User: The target is a DUF4440 domain-containing protein from Sphingobacteriaceae.

Target sequence: MESEILKLEAQLIAAILSSDVKVLDQLLHDELIFVNHLGMVLSKKEDLAPHISGDLKITELAVLNQQLHLFGDTCAVVVSKNIRGIYLDQPFENGVKFTRIWKLFNEHWKVIAASSVSC

Starting minibinder: MTLHEMLREIVKILKKKGLFNKNAFAFIMHVAGNPSPKAAKKYYKKYGLEVDEKVFKEFKKAVKEVFKENGKEEYIDVIDKELDKVIEEVEKD

All structures and binding effects discussed here are predicted by computation, not measured.

What does P to E at binder position 35 do?

Advisor: It is predicted to be neutral. P35, in a binder loop, rests against target N94, while E35 only grazes that area, so the proline contact seems dispensable. The starting design remains the parent sequence.

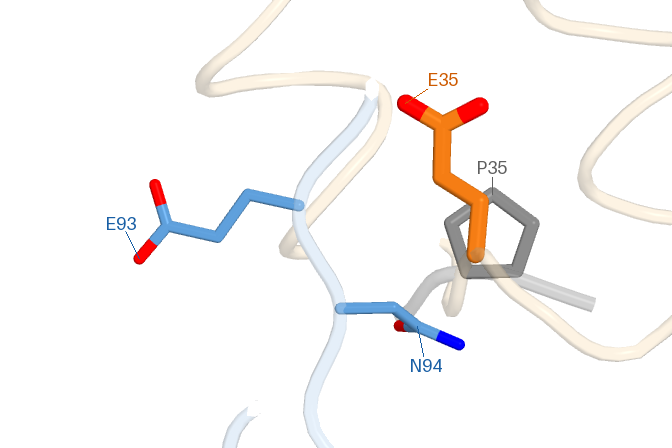
P to E at position 35 near target E93 and N94, with the old side chain gray, the new one orange and target residues blue. Each close-up shows one of several predicted models, with close polar atoms joined by dashes; the text counts only contacts that most of the models share.

User: What about H to I at position 4?

Advisor: The predicted effect is negative. H4, in the binder's first helix, hydrogen-bonds to target S53, D55 and Y87. Isoleucine keeps much of the packing and reaches target L88, but its side chain cannot hydrogen-bond, which probably explains the loss.

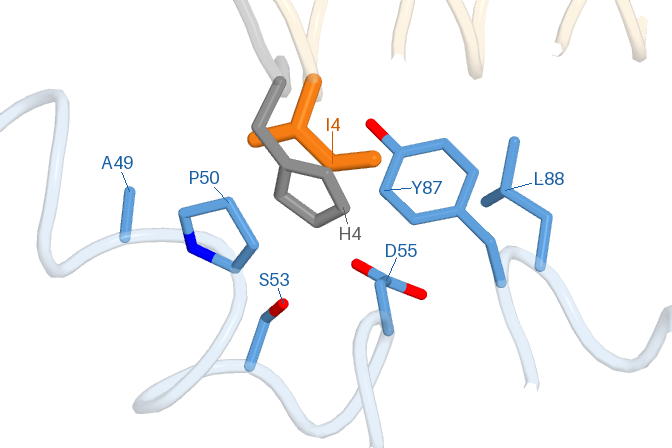
H to I at position 4, with target S53, D55, Y87 and L88.

User: Suppose we combine K to A at position 22, F to N at 25, V to F at 31 and P to I at 35.

Advisor: Predicted binding is weaker. The binder's second helix loses K22's hydrogen bond to target Q90 and F25's contact with target Y87. F31 meets target L38 and I35 adds target F92, apparently without compensating.

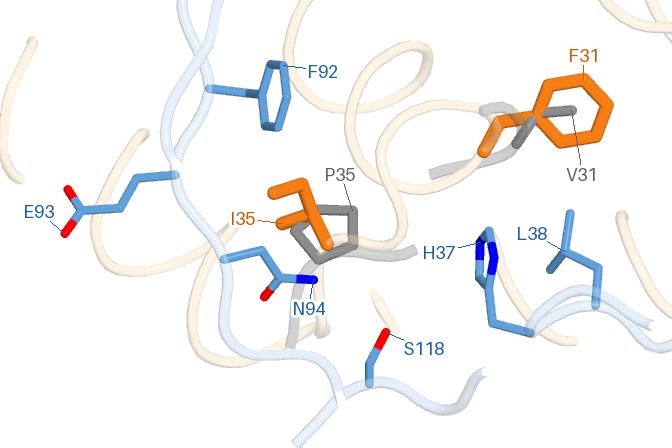
P to I at position 35 and V to F at 31, with target L38, F92 and N94.

User: And N to L at position 34?

Advisor: No real change is predicted. This loop residue trades contact with target H37 and a backbone hydrogen bond to S118 for nonpolar contact with target Y87 and F92 and a backbone bond to N94. Gains and losses may cancel, and the parent sequence stays.

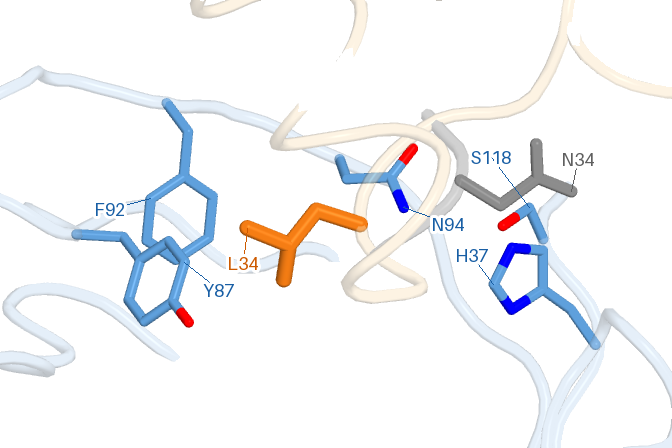
N to L at position 34, with target H37, Y87, F92, N94 and S118.

User: How about T to F at position 2, L to F at 7, G to V at 33 and Y to F at 43?

Advisor: The set is expected to hurt. F2 and V33 find more target surface, and position 43 stays peripheral. However, F7 barely reaches target Y87, which L7 lay against, and binder H4 loses its hydrogen bonds to target D55 and Y87. Added bulk may unsettle the first helix.

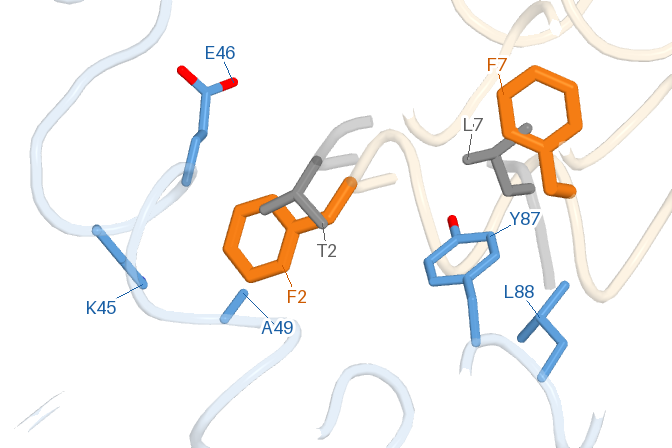
T to F at position 2 and L to F at 7, with target E46, A49 and Y87.

User: What follows from T to V at position 2, R to M at 8, K to W at 22 and F to L at 25?

Advisor: This mutant is predicted to be strongly deleterious. Binder R8's salt bridge to target D55 and K22's hydrogen bond to target Q90 disappear, and position 25 leaves target Y87 for L88. Swapping polar partners for nonpolar contacts plausibly costs, though no substitution is isolated.

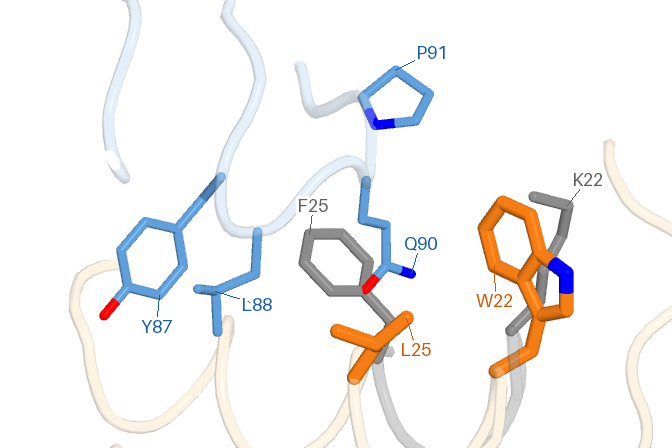
F to L at position 25 and K to W at 22, with target Y87, L88 and Q90.

User: Consider N to L at position 34, P to E at 35, S to Y at 36 and F to H at 56.

Advisor: The predicted effect is positive, and this becomes the parent sequence. Where S36 offered a backbone hydrogen bond to target N94, Y36 spreads across target H37, V96, V117 and S118. L34 nestles against target L56, Y87 and F92, while binder H56 has no lasting target contact. Since L34 and E35 are each neutral alone, the tyrosine is a plausible contributor, but the credit belongs to the combination.

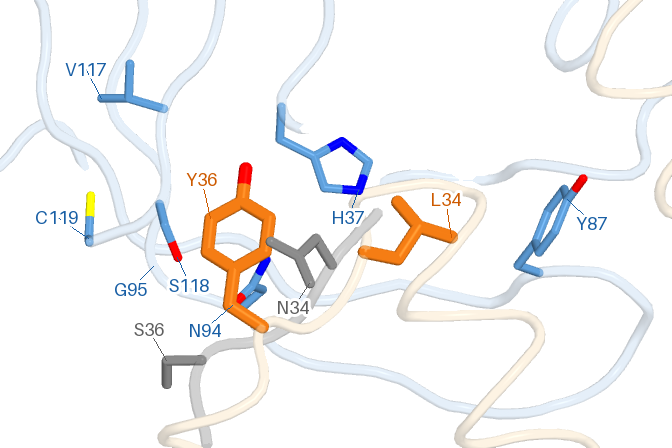
S to Y at position 36 and N to L at 34, with target H37, Y87, V117 and S118.

User: What does Y to W at position 75 do?

Advisor: Predicted binding is stronger, so W75 joins the parent sequence. In the binder's fifth helix, Y75 touches target M40 and hydrogen-bonds to the backbone of V41. Tryptophan gives up that bond but covers target G39 as well as M40. A broad ring probably suits the surface that glycine leaves open.

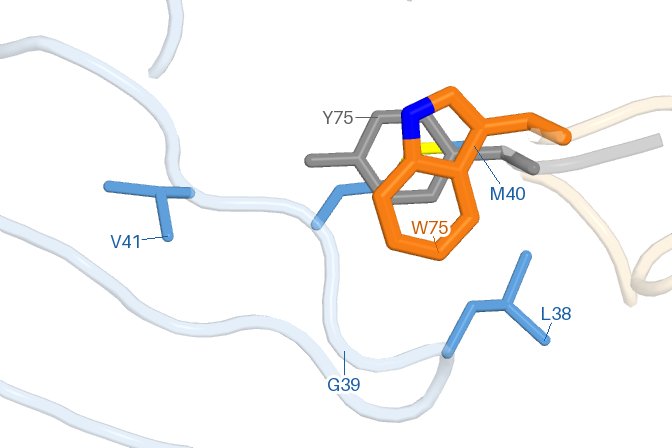
Y to W at position 75, with target G39, M40 and V41.

User: And L to A at position 3, R to H at 8, F to W at 20 and A to I at 32?

Advisor: Together they are expected to hurt badly. Position 3 no longer reaches target M40, and the salt bridge from position 8 to target D55 becomes a hydrogen bond. Both losses may matter. Position 20 shifts from target Q90 to L88, while I32 stays against target Y87.

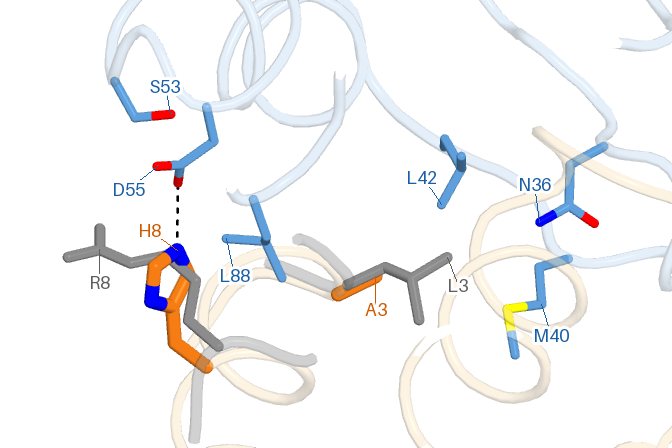
R to H at position 8 and L to A at 3, with target M40 and D55.

User: How do L to Y at position 3, H to R at 4, I to V at 28 and W to F at 75 fare?

Advisor: Predicted binding is much weaker. R4 loses the histidine's hydrogen bonds and touches only target P50, and F75 uncovers target G39. Y3 and V28 retain their neighbors, so positions 4 and 75 are the likelier causes.

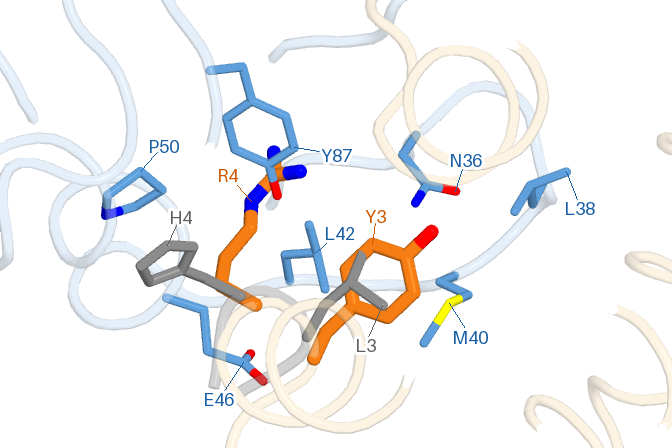
H to R at position 4 and L to Y at 3, with target M40, P50 and Y87.

User: What about T to K at position 2, F to K at 20, L to W at 34 and W to P at 75?

Advisor: The predicted effect is strongly negative. The mutant has no reliable placement on the target, so its contacts cannot be read. Proline may disrupt the fifth helix besides removing the ring over target G39 and M40, but that is conjecture.

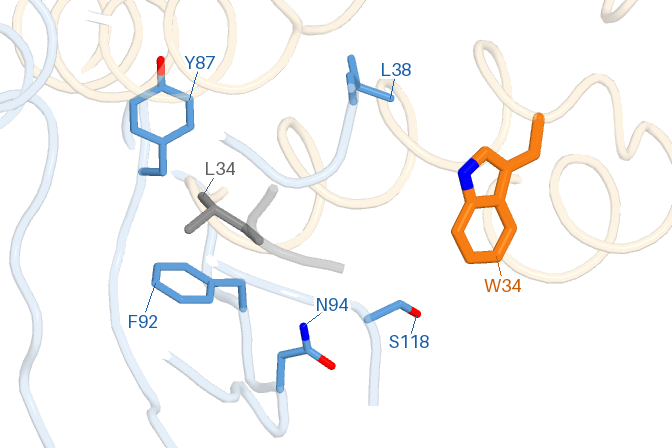
L to W at position 34, overlaid on the parent sequence's pose, with target Y87, F92 and N94.

User: And E to W at position 82?

Advisor: It is predicted to be deleterious. E82, in the fifth helix, touches target L38, and tryptophan adds target H37. Meanwhile, binder G33 loses its backbone hydrogen bond to H37. The ring may crowd this target loop, though the contacts do not settle it.

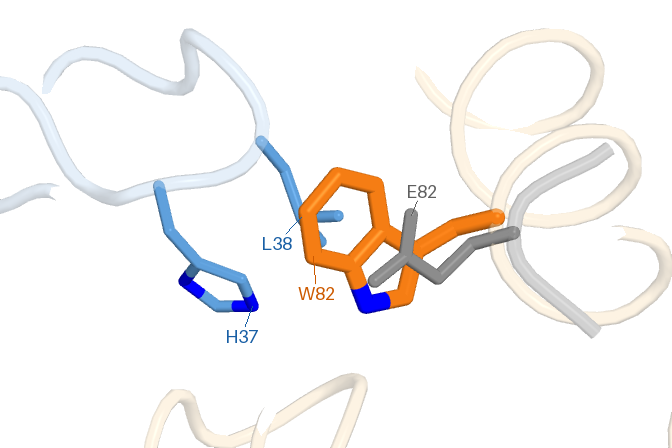
E to W at position 82, with target H37 and L38.

User: What happens with W to V at position 75?

Advisor: This is expected to hurt. Valine still meets target M40 but no longer covers G39, supporting the idea that this position benefits from a broad side chain.

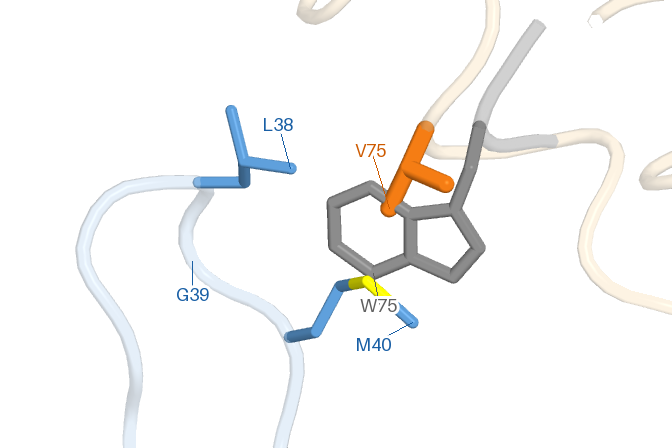
W to V at position 75, with target G39 and M40.

User: How about H to K at position 4?

Advisor: Predicted binding is far weaker. Lysine lies along target A49, P50, S53 and D55, yet loses the hydrogen bonds and the contact with target Y87. No salt bridge to D55 forms, suggesting that histidine's geometry matters more than positive charge.

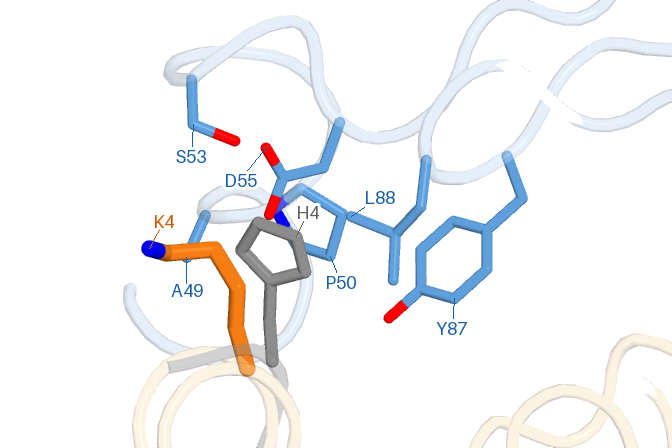
H to K at position 4, with target P50, S53, D55 and Y87.

User: And A to S at position 32?

Advisor: The predicted effect is negative. A32, in the binder's second helix, sits against target Y87, which serine only skims. A hydroxyl probably suits that aromatic surface less well than a methyl does.

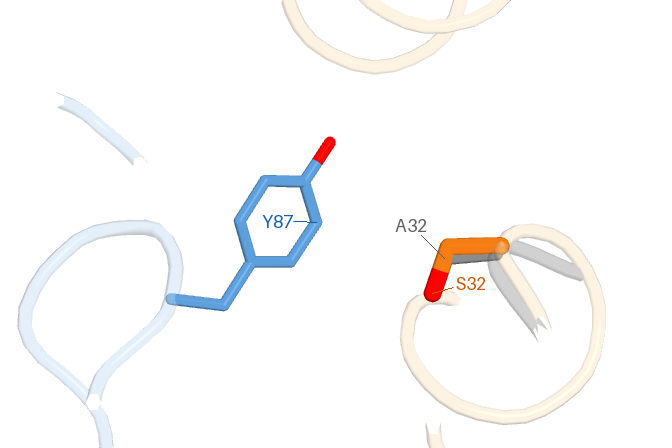
A to S at position 32, with target Y87.

User: Consider L to Q at position 3, F to Y at 25, I to L at 28 and K to Y at 42.

Advisor: The combination is predicted to be highly deleterious. Position 25 loses target Y87, binder K22 loses its hydrogen bond to target Q90, and Y42 has no stable partner. L28 stays on target Y87, while Q3 puts a polar group against nonpolar target M40. The blame cannot be apportioned.

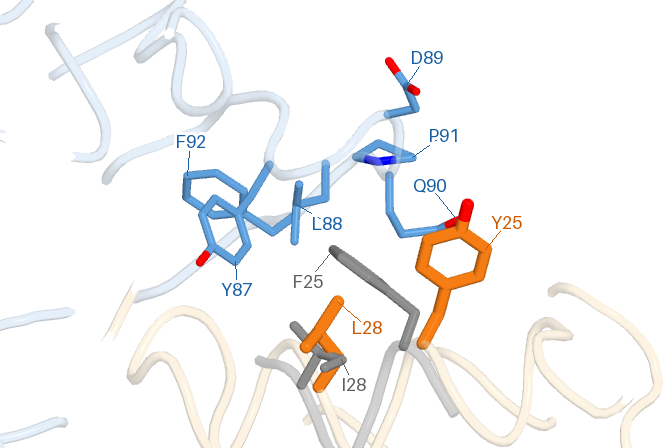
F to Y at position 25 and I to L at 28, with target Y87 and Q90.

User: What does F to L at position 20 do?

Advisor: It is predicted to be beneficial, and L20 enters the parent sequence. This loop position loses its contact with target Q90, so any gain seems indirect. Binder L7 and M29 now meet target Y87, and M29 also reaches Q90, although binder F25 leaves Y87. The smaller residue may let the helices settle differently.

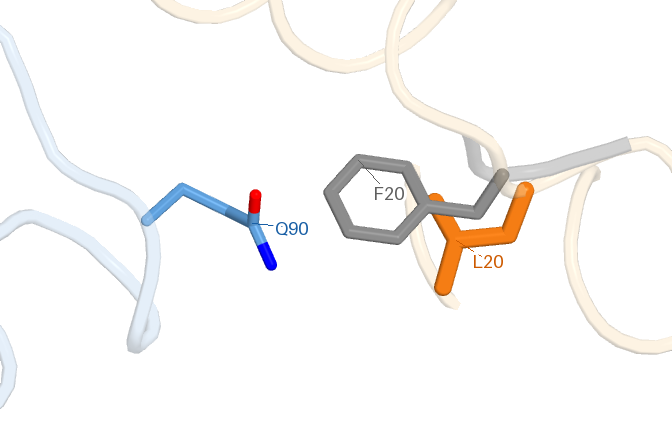
F to L at position 20, with target Q90.

User: And H to Y at position 4, E to D at 35, Y to M at 36 and V to S at 78?

Advisor: The predicted effect is strongly negative. Y4 lacks the histidine's hydrogen bonds, and M36 keeps target H37 and S118 but loses N94, V96 and V117. D35 withdraws from target F92, and S78 barely reaches target L38. These losses probably add up.

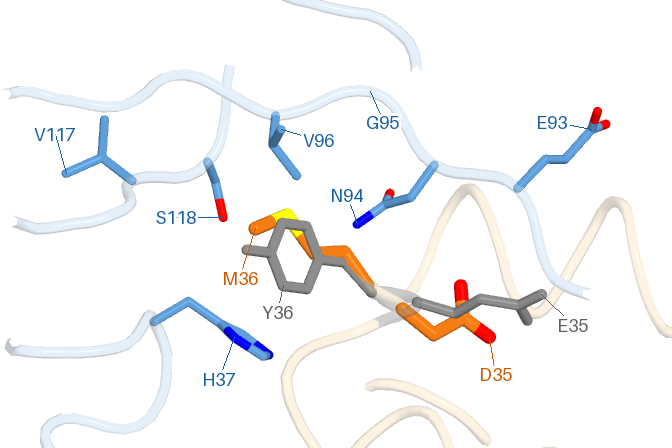
Y to M at position 36 and E to D at 35, with target H37, N94, V96 and V117.

User: Which design is best overall?

Advisor: The one carrying L20, L34, E35, Y36, H56 and W75. Its predicted binding is much stronger than the starting design's, and its interface is confidently modelled.

Final sequence: MTLHEMLREIVKILKKKGLLNKNAFAFIMHVAGLEYPKAAKKYYKKYGLEVDEKVHKEFKKAVKEVFKENGKEEWIDVIDKELDKVIEEVEKD

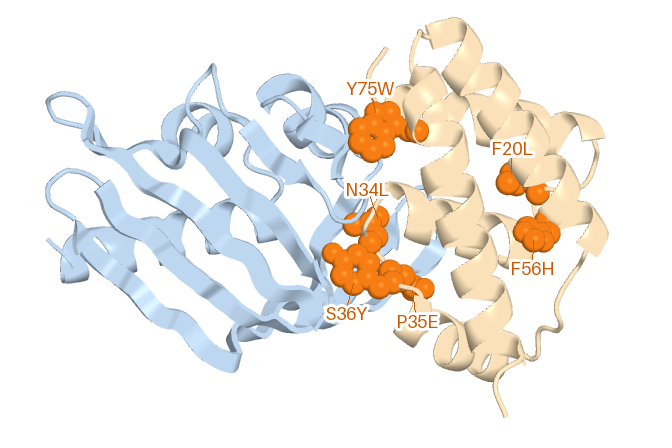
The final complex, with the target pale blue, the binder pale orange and side chains that differ from the start as orange spheres.

User: What does this target want from a binder?

Advisor: The predictions favor histidine at binder position 4, hydrogen-bonding to target S53, D55 and Y87. They favor nonpolar side chains around target Y87 and F92, supplied by binder L7, I28, M29, A32 and L34, and a broad ring at position 75 over target G39 and M40. Leucine is preferred to phenylalanine at position 20.

Support comes only from combined substitutions for binder Y36 across target H37, V96, V117 and S118, L3 on target M40, R8 paired with target D55, and K22 bonded to target Q90.

The predictions argue against replacing H4, shrinking W75, and placing serine at position 32 or tryptophan at 82. Extra hydrophobic contact seems a poor trade when it displaces well-placed polar bonds.